# Designing an antibody Fv against Veg protein

The target is Veg protein from the Terrabacteria group: MNISDIRDEIKSLVNKEIMLKVSGSRAKTTMMKGIVNEVYSNIFTVLVDGVNKSFTYADVAIGDVCIYHM

The starting Fv, numbered sequentially along each chain: VH: QVQLVQSGAEVKKPGASVKVSCKASGYTFDDFAINWVRQAPGQGLEWMGLIIVIVGVTNYAQKLQGRVTMTTDTSTSTAYMELRSLRSDDTAVYYCARGLIFLGLDYWGQGTLVTVSS VL: DIQMTQSPSSLSASVGDRVTITCKASQNIHTPLGWYQQKPGKAPKRLIYSASRLSSGVPSRFSGSGSGTEFTLTISNLQPEDFATYYCQQDLDLPFTFGQGTKLEIK

Predicted starting complex, target first:
């Protein structure tokens, strides 16, 4: 999927709770749960434990951020 | 080369339980959810639930709450679905299917026929 | 729960025809909608995801369109191997739900 396709799919999730698997450096994996908040041209935000966190559509495209239905 | 291989057909009596296995290969098991879908003879597809493999979090169809348990064994890349207190209307082919957001159910197991008869 | 309603329930067509199957959602689902083909005795196969994205290995004579509440699957240049039952499925919200199916028979 390209960036615009991912952005359109993320728009459908606004105000829905999702789970994210975020792959970091040195094979570090972080799991987080939050509500999709805002969708911008190159990023979207997720409210996680009261904190807005930003993610790029590019990271979703390459699999560094995996998203699951809750 | 993604493959989901399910356990063989089962014949059960009402009130029994069944546990169907689904062995995954050809991909990183922890990256996906495993969904379970059933199909009664001659008819449509019914979503039963899913398990998010890496964290073991489940979501079940409301009509099956209390009767179904979905688990995984990541050391063998295998998902399991157990349905308890079987009734004749649980007779169906049971499928496992891999899923991730935006992808739908992209790969399916071959199906496992469970027949519940007195 | 989001209900998915397919039409028609069945249809007959000839090899070479163009056929269209429709799927209606009971509420706006945006684009998380898949199309699945199932042949007798076989597991379903994903044809389309995200309303219009063709799965790898699926012939280009299959196409999907729509967003919101109305979606279509179009099969152009119908082939004998396209005999099957077709299901739509929404994957916006749990529980995931399927349409009731459309059986495609070749005359």
């Amino acid at each position: 999927m390209n960036i615009s396709d991912i952005r359109d799919e993320i728009k459908s999730l606004v105000n829905k709770e999702i789970m994210l698997k975020v792959s970091g450096s040195r094979a570090k994996t972080t799991m987080m749960k939050g509500i999709v908040n805002e969708v911008y041209s190159n990023i979207f935000t997720v409210l996680v434990d009261g904190v807005n966190k930003s993610f790029t559509y590019a990271d979703v495209a390459i699999g560094d951020v995996c998203i699951y239905h809750m | 080369q993604v493959q989901l291989v399910q356990s063989g057909a089962e014949v059960k009596k009402p009130g029994a339980s069944v546990k169907v296995s689904c062995k995954a290969s050809g991909y990183t098991f922890d990256d996906f959810a495993i969904n379970w879908v059933r199909q009664a003879p001659g008819q449509g597809l019914e979503w039963m639930g899913l398990i998010i493999v890496i964290v073991g979090v489940t979501n079940y169809a409301q009509k099956l709450q209390g009767r179904v348990t979905m688990t995984t064994d990541t050391s063998t890349s295998t998902a399991y679905m157990e349905l308890r207190s079987l009734r004749s209307d649980d007779t169906a082919v049971y499928y496992c299917a891999r899923g991730l957001i935006f992808l739908g159910l992209d790969y399916w197991g071959q199906g496992t026929l469970v027949t519940v008869s007195s | 729960d989001i209900q998915m309603t397919q039409s028609p329930s069945s249809l007959s067509a000839s090899v070479g025809d163009r056929v269209t199957i429709t799927c209606k959602a009971s509420q706006n689902i945006h684009t998380p909608l898949g199309w699945y083909q199932q042949k007798p005795g076989k597991a379903p196969k994903r044809l389309i995801y995200s309303a219009s994205r063709l799965s790898s290995g699926v012939p280009s004579r299959f196409s999907g369109s729509g967003s919101g509440t109305e979606f279509t699957l179009t099969i152009s240049n119908l082939q004998p191997e396209d005999f099957a039952t077709y299901y739509c499925q929404q994957d916006l919200d749990l529980p995931f739900t399927f349409g009731q199916g459309t059986k495609l028979e070749i005359k």

Nothing here is measured in the lab: all structures and binding effects are computational predictions.

## Variant 1

Combining VH Ile101Lys, VL Ser50Tyr and VL Asp93Glu is likely a large setback. In the starting design, VH Ile101 in CDR-H3 rests against target Leu13, Ile67 and His69. VL Ser50 in CDR-L2 hydrogen-bonds to target Glu9, and VL Asp93 in CDR-L3 forms a salt bridge with target Lys16.

The variant has no reliable pose, so its contacts are unknown. Placing a lysine's charge among hydrophobic side chains is one plausible cost.

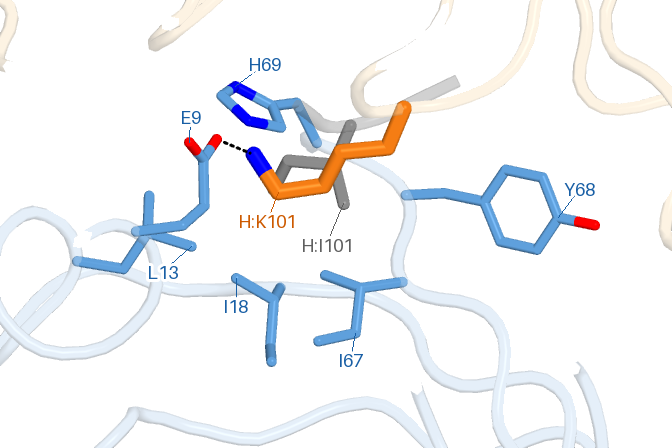
VH Ile101Lys near target Leu13, Ile67 and His69, with the old side chain gray, the new one orange and target residues blue. These views use one predicted model apiece and draw its polar contacts as dashes; the text follows the consensus of the predictions, so the two can differ.

## Variant 2

With VH Ile54Asp, VH Leu100Gly and VL Leu94Phe, predicted affinity stands far below that of the starting design, and the complex cannot be placed with confidence. Originally, VH Ile54 in CDR-H2 lies against target Lys21 and Met31, VH Leu100 against target Tyr68, and VL Leu94 against target His69 and Met70. Glycine has no side chain to offer the tyrosine, and the short aspartate has little hydrophobic surface, so lost packing may be responsible.

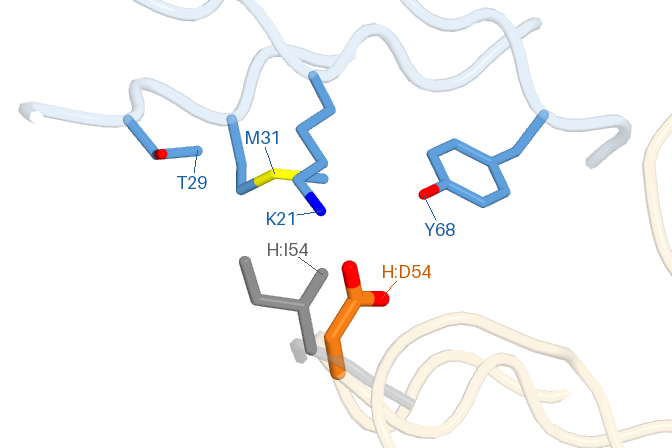
VH Ile54Asp beside target Lys21, Thr29 and Met31.

## Variant 3

In our computational screen, VH Phe102Glu with VL Pro32Asp and VL Leu94Tyr is predicted to weaken binding sharply. No dependable pose emerges. VH Phe102 normally nestles among target Met1, Ile6, Glu9 and Ile10, while VL Pro32 in CDR-L1 meets target Ser12. The variant brings two acids toward target Glu9 and removes an aromatic ring from oily surroundings, both probably unfavorable.

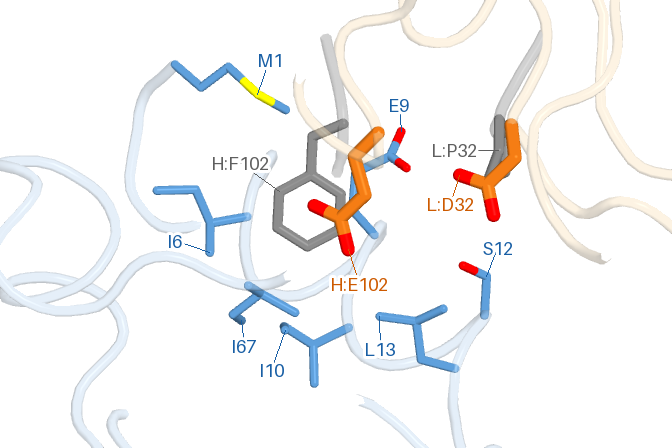
VH Phe102Glu and VL Pro32Asp, overlaid on the earlier pose, near target Glu9, Ile10 and Ser12.

## Variant 4

Predicted affinity for the variant with VH Ile101Val, VL Ser50Asp and VL Asp93Phe goes down steeply. Its binding geometry is uncertain, but the chemistry suggests two problems. An aspartate at VL 50 could repel target Glu9, and phenylalanine at VL 93 cannot form the salt bridge with target Lys16. Valine also trims a carbon from the CDR-H3 contact.

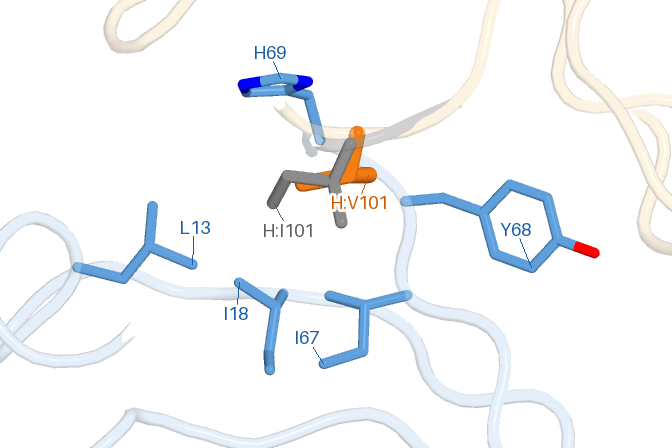
VH Ile101Val, overlaid on the earlier pose, near target Leu13, Ile67 and His69.

## Variant 5

Together, VH Phe32Tyr, VH Ile52Phe and VL Leu92Phe are likely a major setback. In the starting design, VH Phe32 in CDR-H1 only grazes target Tyr68. VH Ile52 in CDR-H2 sits against target Met19 and Tyr68, and VL Leu92 against target Ser12 and Lys16. All three replacements are larger, so crowding is possible, though there is no trustworthy pose to show it.

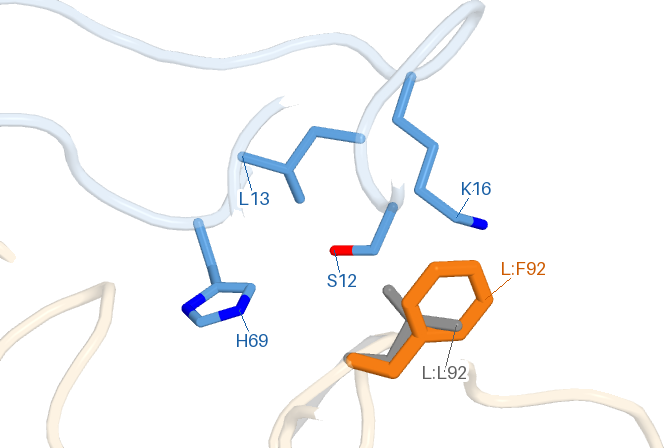
VL Leu92Phe, overlaid on the earlier pose, near target Ser12, Leu13 and Lys16.

## Variant 6

After VL Thr31Ser and VL Pro32Trp, modelled affinity stands about level with that of the starting design. In CDR-L1, serine keeps the hydroxyl that hydrogen-bonds to target Glu9. Where proline touched target Ser12, tryptophan hydrogen-bonds to it and also covers target Glu9 and Leu13.

Meanwhile, VL Leu92 loses its contact with target Ser12, which may offset the gain. The starting design stays in place.

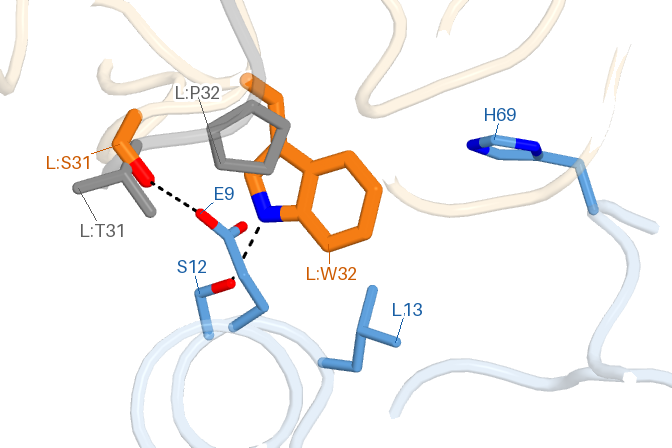
VL Pro32Trp and VL Thr31Ser beside target Glu9, Ser12 and Leu13.

## Variant 7

In our screen, VL Ser50Thr with VL Asp91Leu is predicted to weaken binding greatly, and no convincing pose is found. Threonine could in principle keep the hydrogen bond to target Glu9. VL Asp91 in CDR-L3 bonds to target His69 through the backbone, which need not depend on its side chain. The old contacts do not explain so large a drop.

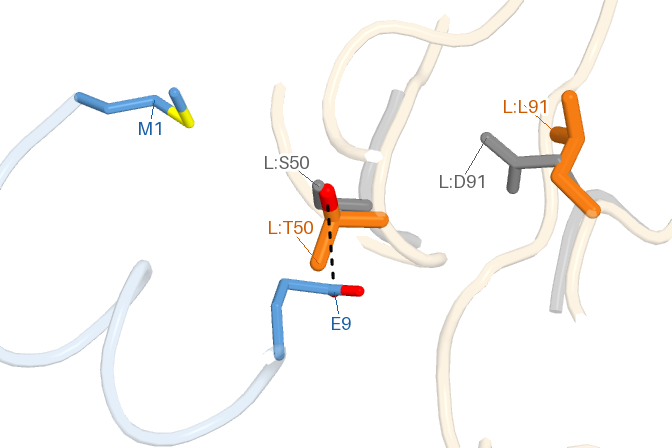
VL Ser50Thr and VL Asp91Leu, with target Met1 and Glu9.

## Variant 8

Predicted affinity with VL Leu33Val, VL Arg53Asn and VL Asp91Thr goes down. VL Arg53 in CDR-L2 both leans on target Asp5 and forms a salt bridge with it, whereas the shorter, neutral asparagine offers only a hydrogen bond. VL Thr31 also loses its bond to target Glu9.

VL Thr91 keeps the backbone bond to target His69, and VL 33 makes no lasting target contact either way. The weakened hold on the two target acids is the likeliest explanation.

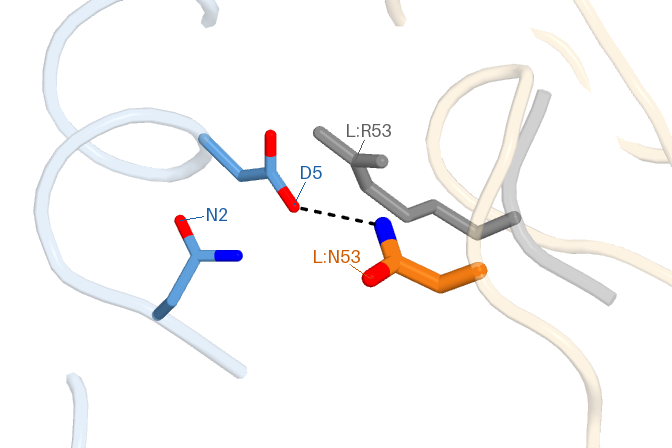
VL Arg53Asn beside target Asn2 and Asp5.

## Variant 9

The combination of VH Ile52Met, VL Thr31Glu and VL Pro32Asn is likely a severe setback, with no reliable pose. Glutamate at VL 31 replaces a hydrogen-bond donor to target Glu9 with a like charge. The other changes put a more flexible side chain by target Met19 and Tyr68 and remove proline's constraint on CDR-L1, so any of the three could contribute.

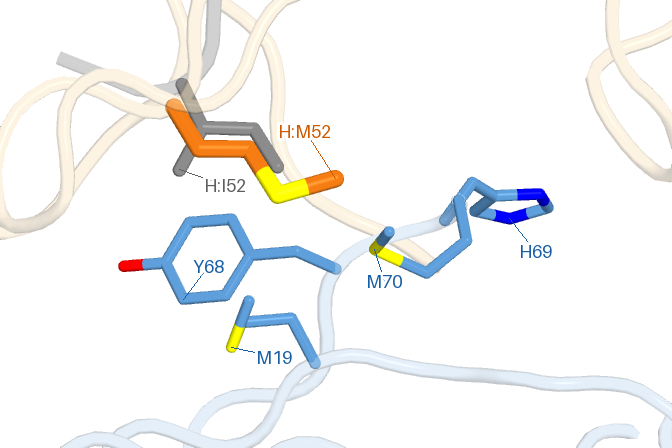
VH Ile52Met near target Met19 and Tyr68.

## Variant 10

Following VH Val57Thr, VH Leu100Asp and VH Ile101Phe, computed affinity stands far below that of the starting design. The pose is again uncertain. VH Val57 in CDR-H2 only brushes target Met19 and Met70, so it has little contact to lose. Swapping the leucine against target Tyr68 for a charged aspartate may cost more, and the phenylalanine cannot be judged separately.

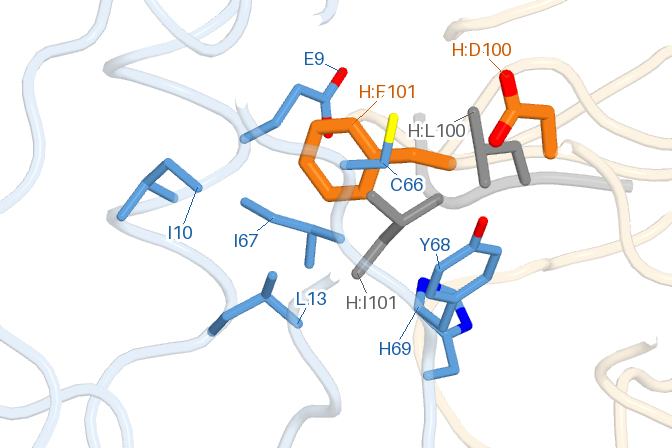
VH Ile101Phe and VH Leu100Asp near target Leu13, Ile67 and Tyr68.

## Variant 11

In our computational screen, VH Leu100Ile with VL Thr31Ile and VL Tyr49Phe is predicted to strengthen binding. VH Ile100 keeps the contact with target Tyr68 and adds target Cys66. VL Phe49, in the framework, settles against target Met1, which tyrosine hardly reached. VL Ile31 trades the hydrogen bond to target Glu9 for packing against target Asp8 and Glu9.

Broader packing probably explains the gain, though no single change can take the credit. All three carry forward into the new best design so far.

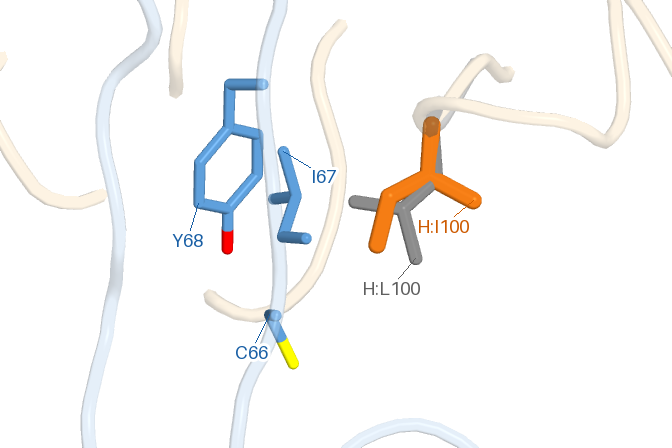
VH Leu100Ile beside target Cys66, Ile67 and Tyr68.

## Variant 12

Predicted affinity for the VH Ile54Glu and VH Val57Glu variant goes up from the best design so far. VH Glu54 preserves the packing against target Lys21 and Met31 and adds a salt bridge to that lysine. VH Glu57 replaces a marginal contact with a salt bridge to target Lys33.

Glutamate seems long enough to pack with its stem while its tip pairs with a positive charge. The shorter aspartate of variant 2 may be unable to do both, although other changes accompanied it. Both glutamates carry forward.

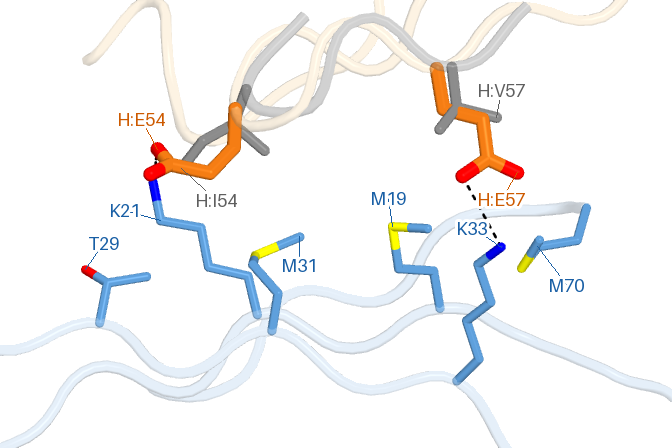
VH Ile54Glu and VH Val57Glu beside target Lys21, Met31 and Lys33.

## Variant 13

Adding VH Asp30Glu, VH Asp31Leu and VL Ile31Tyr is likely a large setback from variant 12. In CDR-H1, VH Glu30 loses the backbone hydrogen bond to target Lys21. VH Leu31 still touches that lysine and keeps a backbone bond to target Tyr68, but gives up the salt bridge and the contact with target Cys66. VL Tyr31 leaves target Asp8 and only skims Glu9.

Losing two polar links to target Lys21 probably accounts for part of the drop.

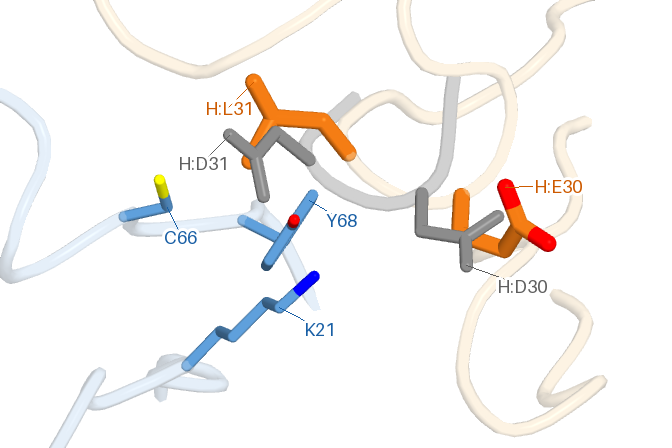
VH Asp31Leu and VH Asp30Glu beside target Lys21, Cys66 and Tyr68.

## Variant 14

With VH Asp31Ser, VH Phe32Ser and VL Leu92Gln, expected affinity stands far below that of the best design so far, and no firm pose is found. Serine at VH 31 cannot form the salt bridge with target Lys21. Removing the ring at VH 32 may loosen CDR-H1, while glutamine at VL 92 offers target Ser12 and Lys16 a more polar surface than leucine does.

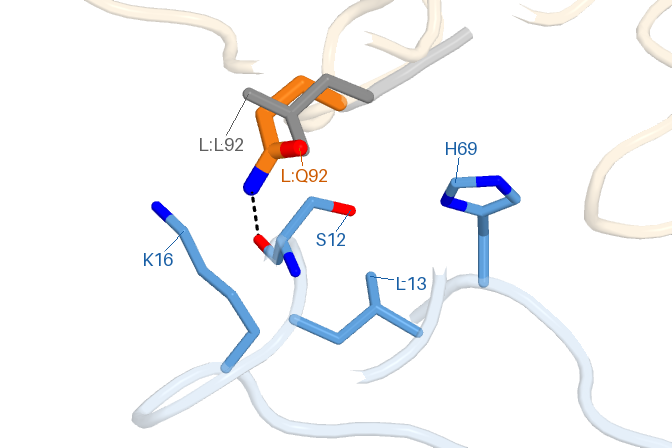
VL Leu92Gln near target Ser12, Lys16 and His69.

## Variant 15

In our screen, VH Ala33Phe with VH Phe102Ala and VL Asp93Asn is predicted to weaken binding markedly. There is no dependable pose. In variant 12, VH Phe102 spans target Met1, Glu9, Ile10 and Leu13, far more than alanine could cover. Asparagine at VL 93 removes the charge paired with target Lys16, and a ring at VH 33 in CDR-H1 might crowd target Tyr68.

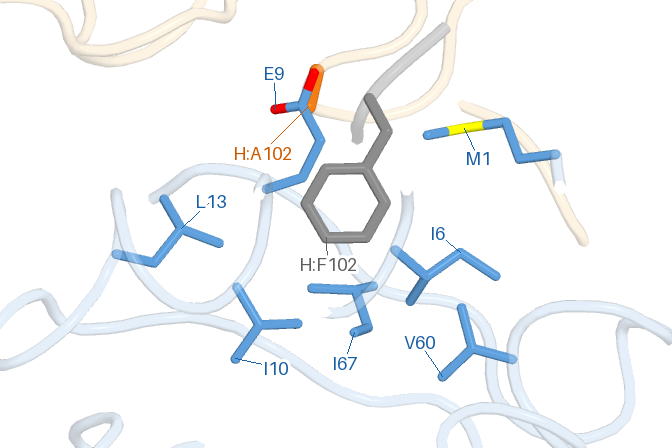
VH Phe102Ala, overlaid on the earlier pose, near target Met1, Ile10 and Leu13.

## Variant 16

Predicted affinity with VH Ile101Tyr, VL Ile31Thr and VL Pro32Leu goes up relative to variant 12. VH Tyr101 keeps the contacts with target Leu13, Ile67 and His69, including a backbone-to-backbone hydrogen bond with Ile67, and adds target Tyr68. Restoring VL Thr31 recovers the hydrogen bond to target Glu9. VL Leu32 makes only glancing contacts, and VL Leu92 slips off target Ser12.

The wider aromatic contact and the regained bond plausibly outweigh those losses. If so, the drop in variant 10 may owe more to its other changes than to a ring at VH 101. All three changes carry forward.

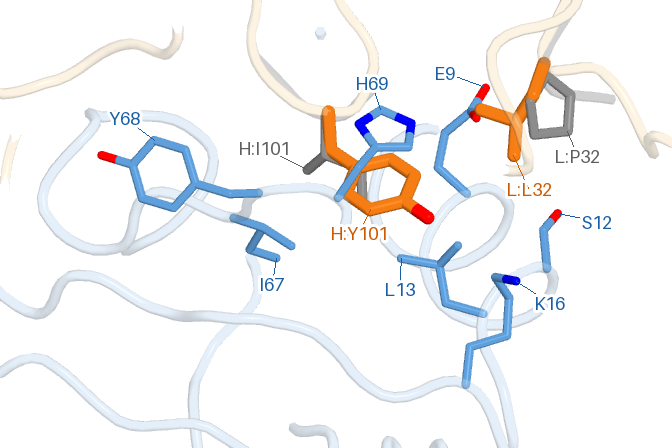
VH Ile101Tyr and VL Pro32Leu near target Leu13, Ile67, Tyr68 and His69.

## Variant 17

Introducing VH Ile52Val, VL Leu32Phe and VL Leu94Tyr is likely a major setback from variant 16. VL Tyr94 keeps its packing and adds a hydrogen bond to the backbone of target His69, while VL Phe32 rests on target Leu13.

However, the smaller VH Val52 holds target Tyr68 but loses Met19. VH Asp31 also lets go of target Cys66, and VL Ser50 loses its bond to target Glu9. These scattered losses apparently outweigh the new contacts.

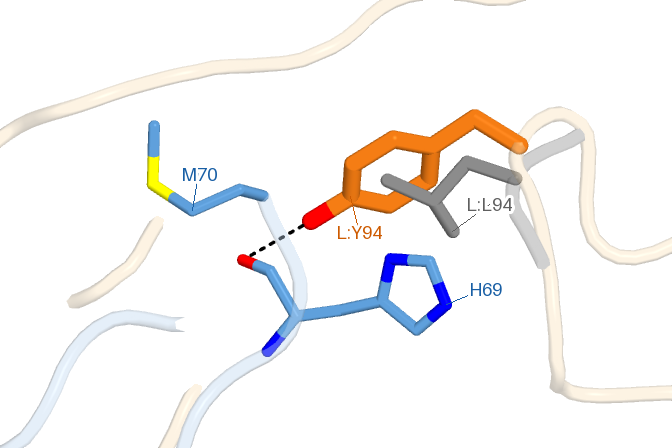
VL Leu94Tyr beside target His69 and Met70.

## The final design and what the target wants

Variant 16 is the best overall, with a confidently modelled interface and predicted binding far better than at the start. It carries VH Ile54Glu, Val57Glu, Leu100Ile and Ile101Tyr, plus VL Pro32Leu and Tyr49Phe.

Its sequence is: VH: QVQLVQSGAEVKKPGASVKVSCKASGYTFDDFAINWVRQAPGQGLEWMGLIIVEVGETNYAQKLQGRVTMTTDTSTSTAYMELRSLRSDDTAVYYCARGIYFLGLDYWGQGTLVTVSS VL: DIQMTQSPSSLSASVGDRVTITCKASQNIHTLLGWYQQKPGKAPKRLIFSASRLSSGVPSRFSGSGSGTEFTLTISNLQPEDFATYYCQQDLDLPFTFGQGTKLEIK

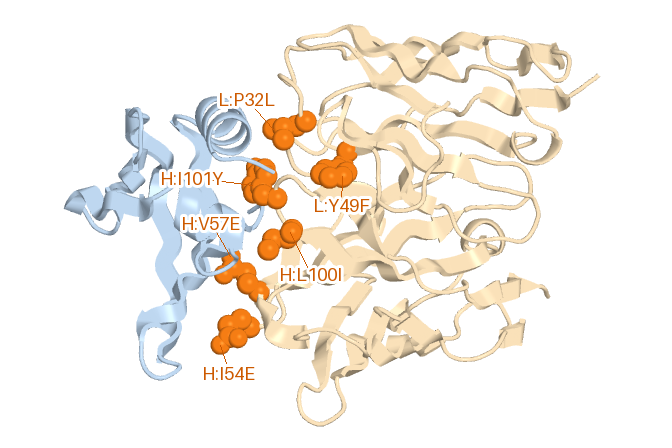
The final complex, with the target pale blue, the binder pale orange and side chains that differ from the start as orange spheres.

The predictions favor a hydrophobic CDR-H3: isoleucine at VH 100 against target Cys66 and Tyr68, tyrosine at VH 101 along target Ile67 to His69, and phenylalanine at VH 102 against target Met1, Ile10 and Leu13. Nonpolar support comes from VH Ile52 and Val55 at target Met19, VL Phe49 at target Met1, and VL Leu94 and Phe96 at target His69.

Around that core, they favor complementary charges. VH Asp31 and Glu54 pair with target Lys21, VH Glu57 with target Lys33, VL Asp93 with target Lys16, and VL Arg53 with target Asp5. Small hydroxyl side chains at VL 31 and 50 suit target Glu9, although isoleucine also appears tolerated at VL 31.

They disfavor acids near target Glu9, charged or tiny residues at VH 100 to 102, replacing VH Ile52, and giving up salt bridges. Because every variant combines changes, these patterns are firmer than the verdict on any single residue.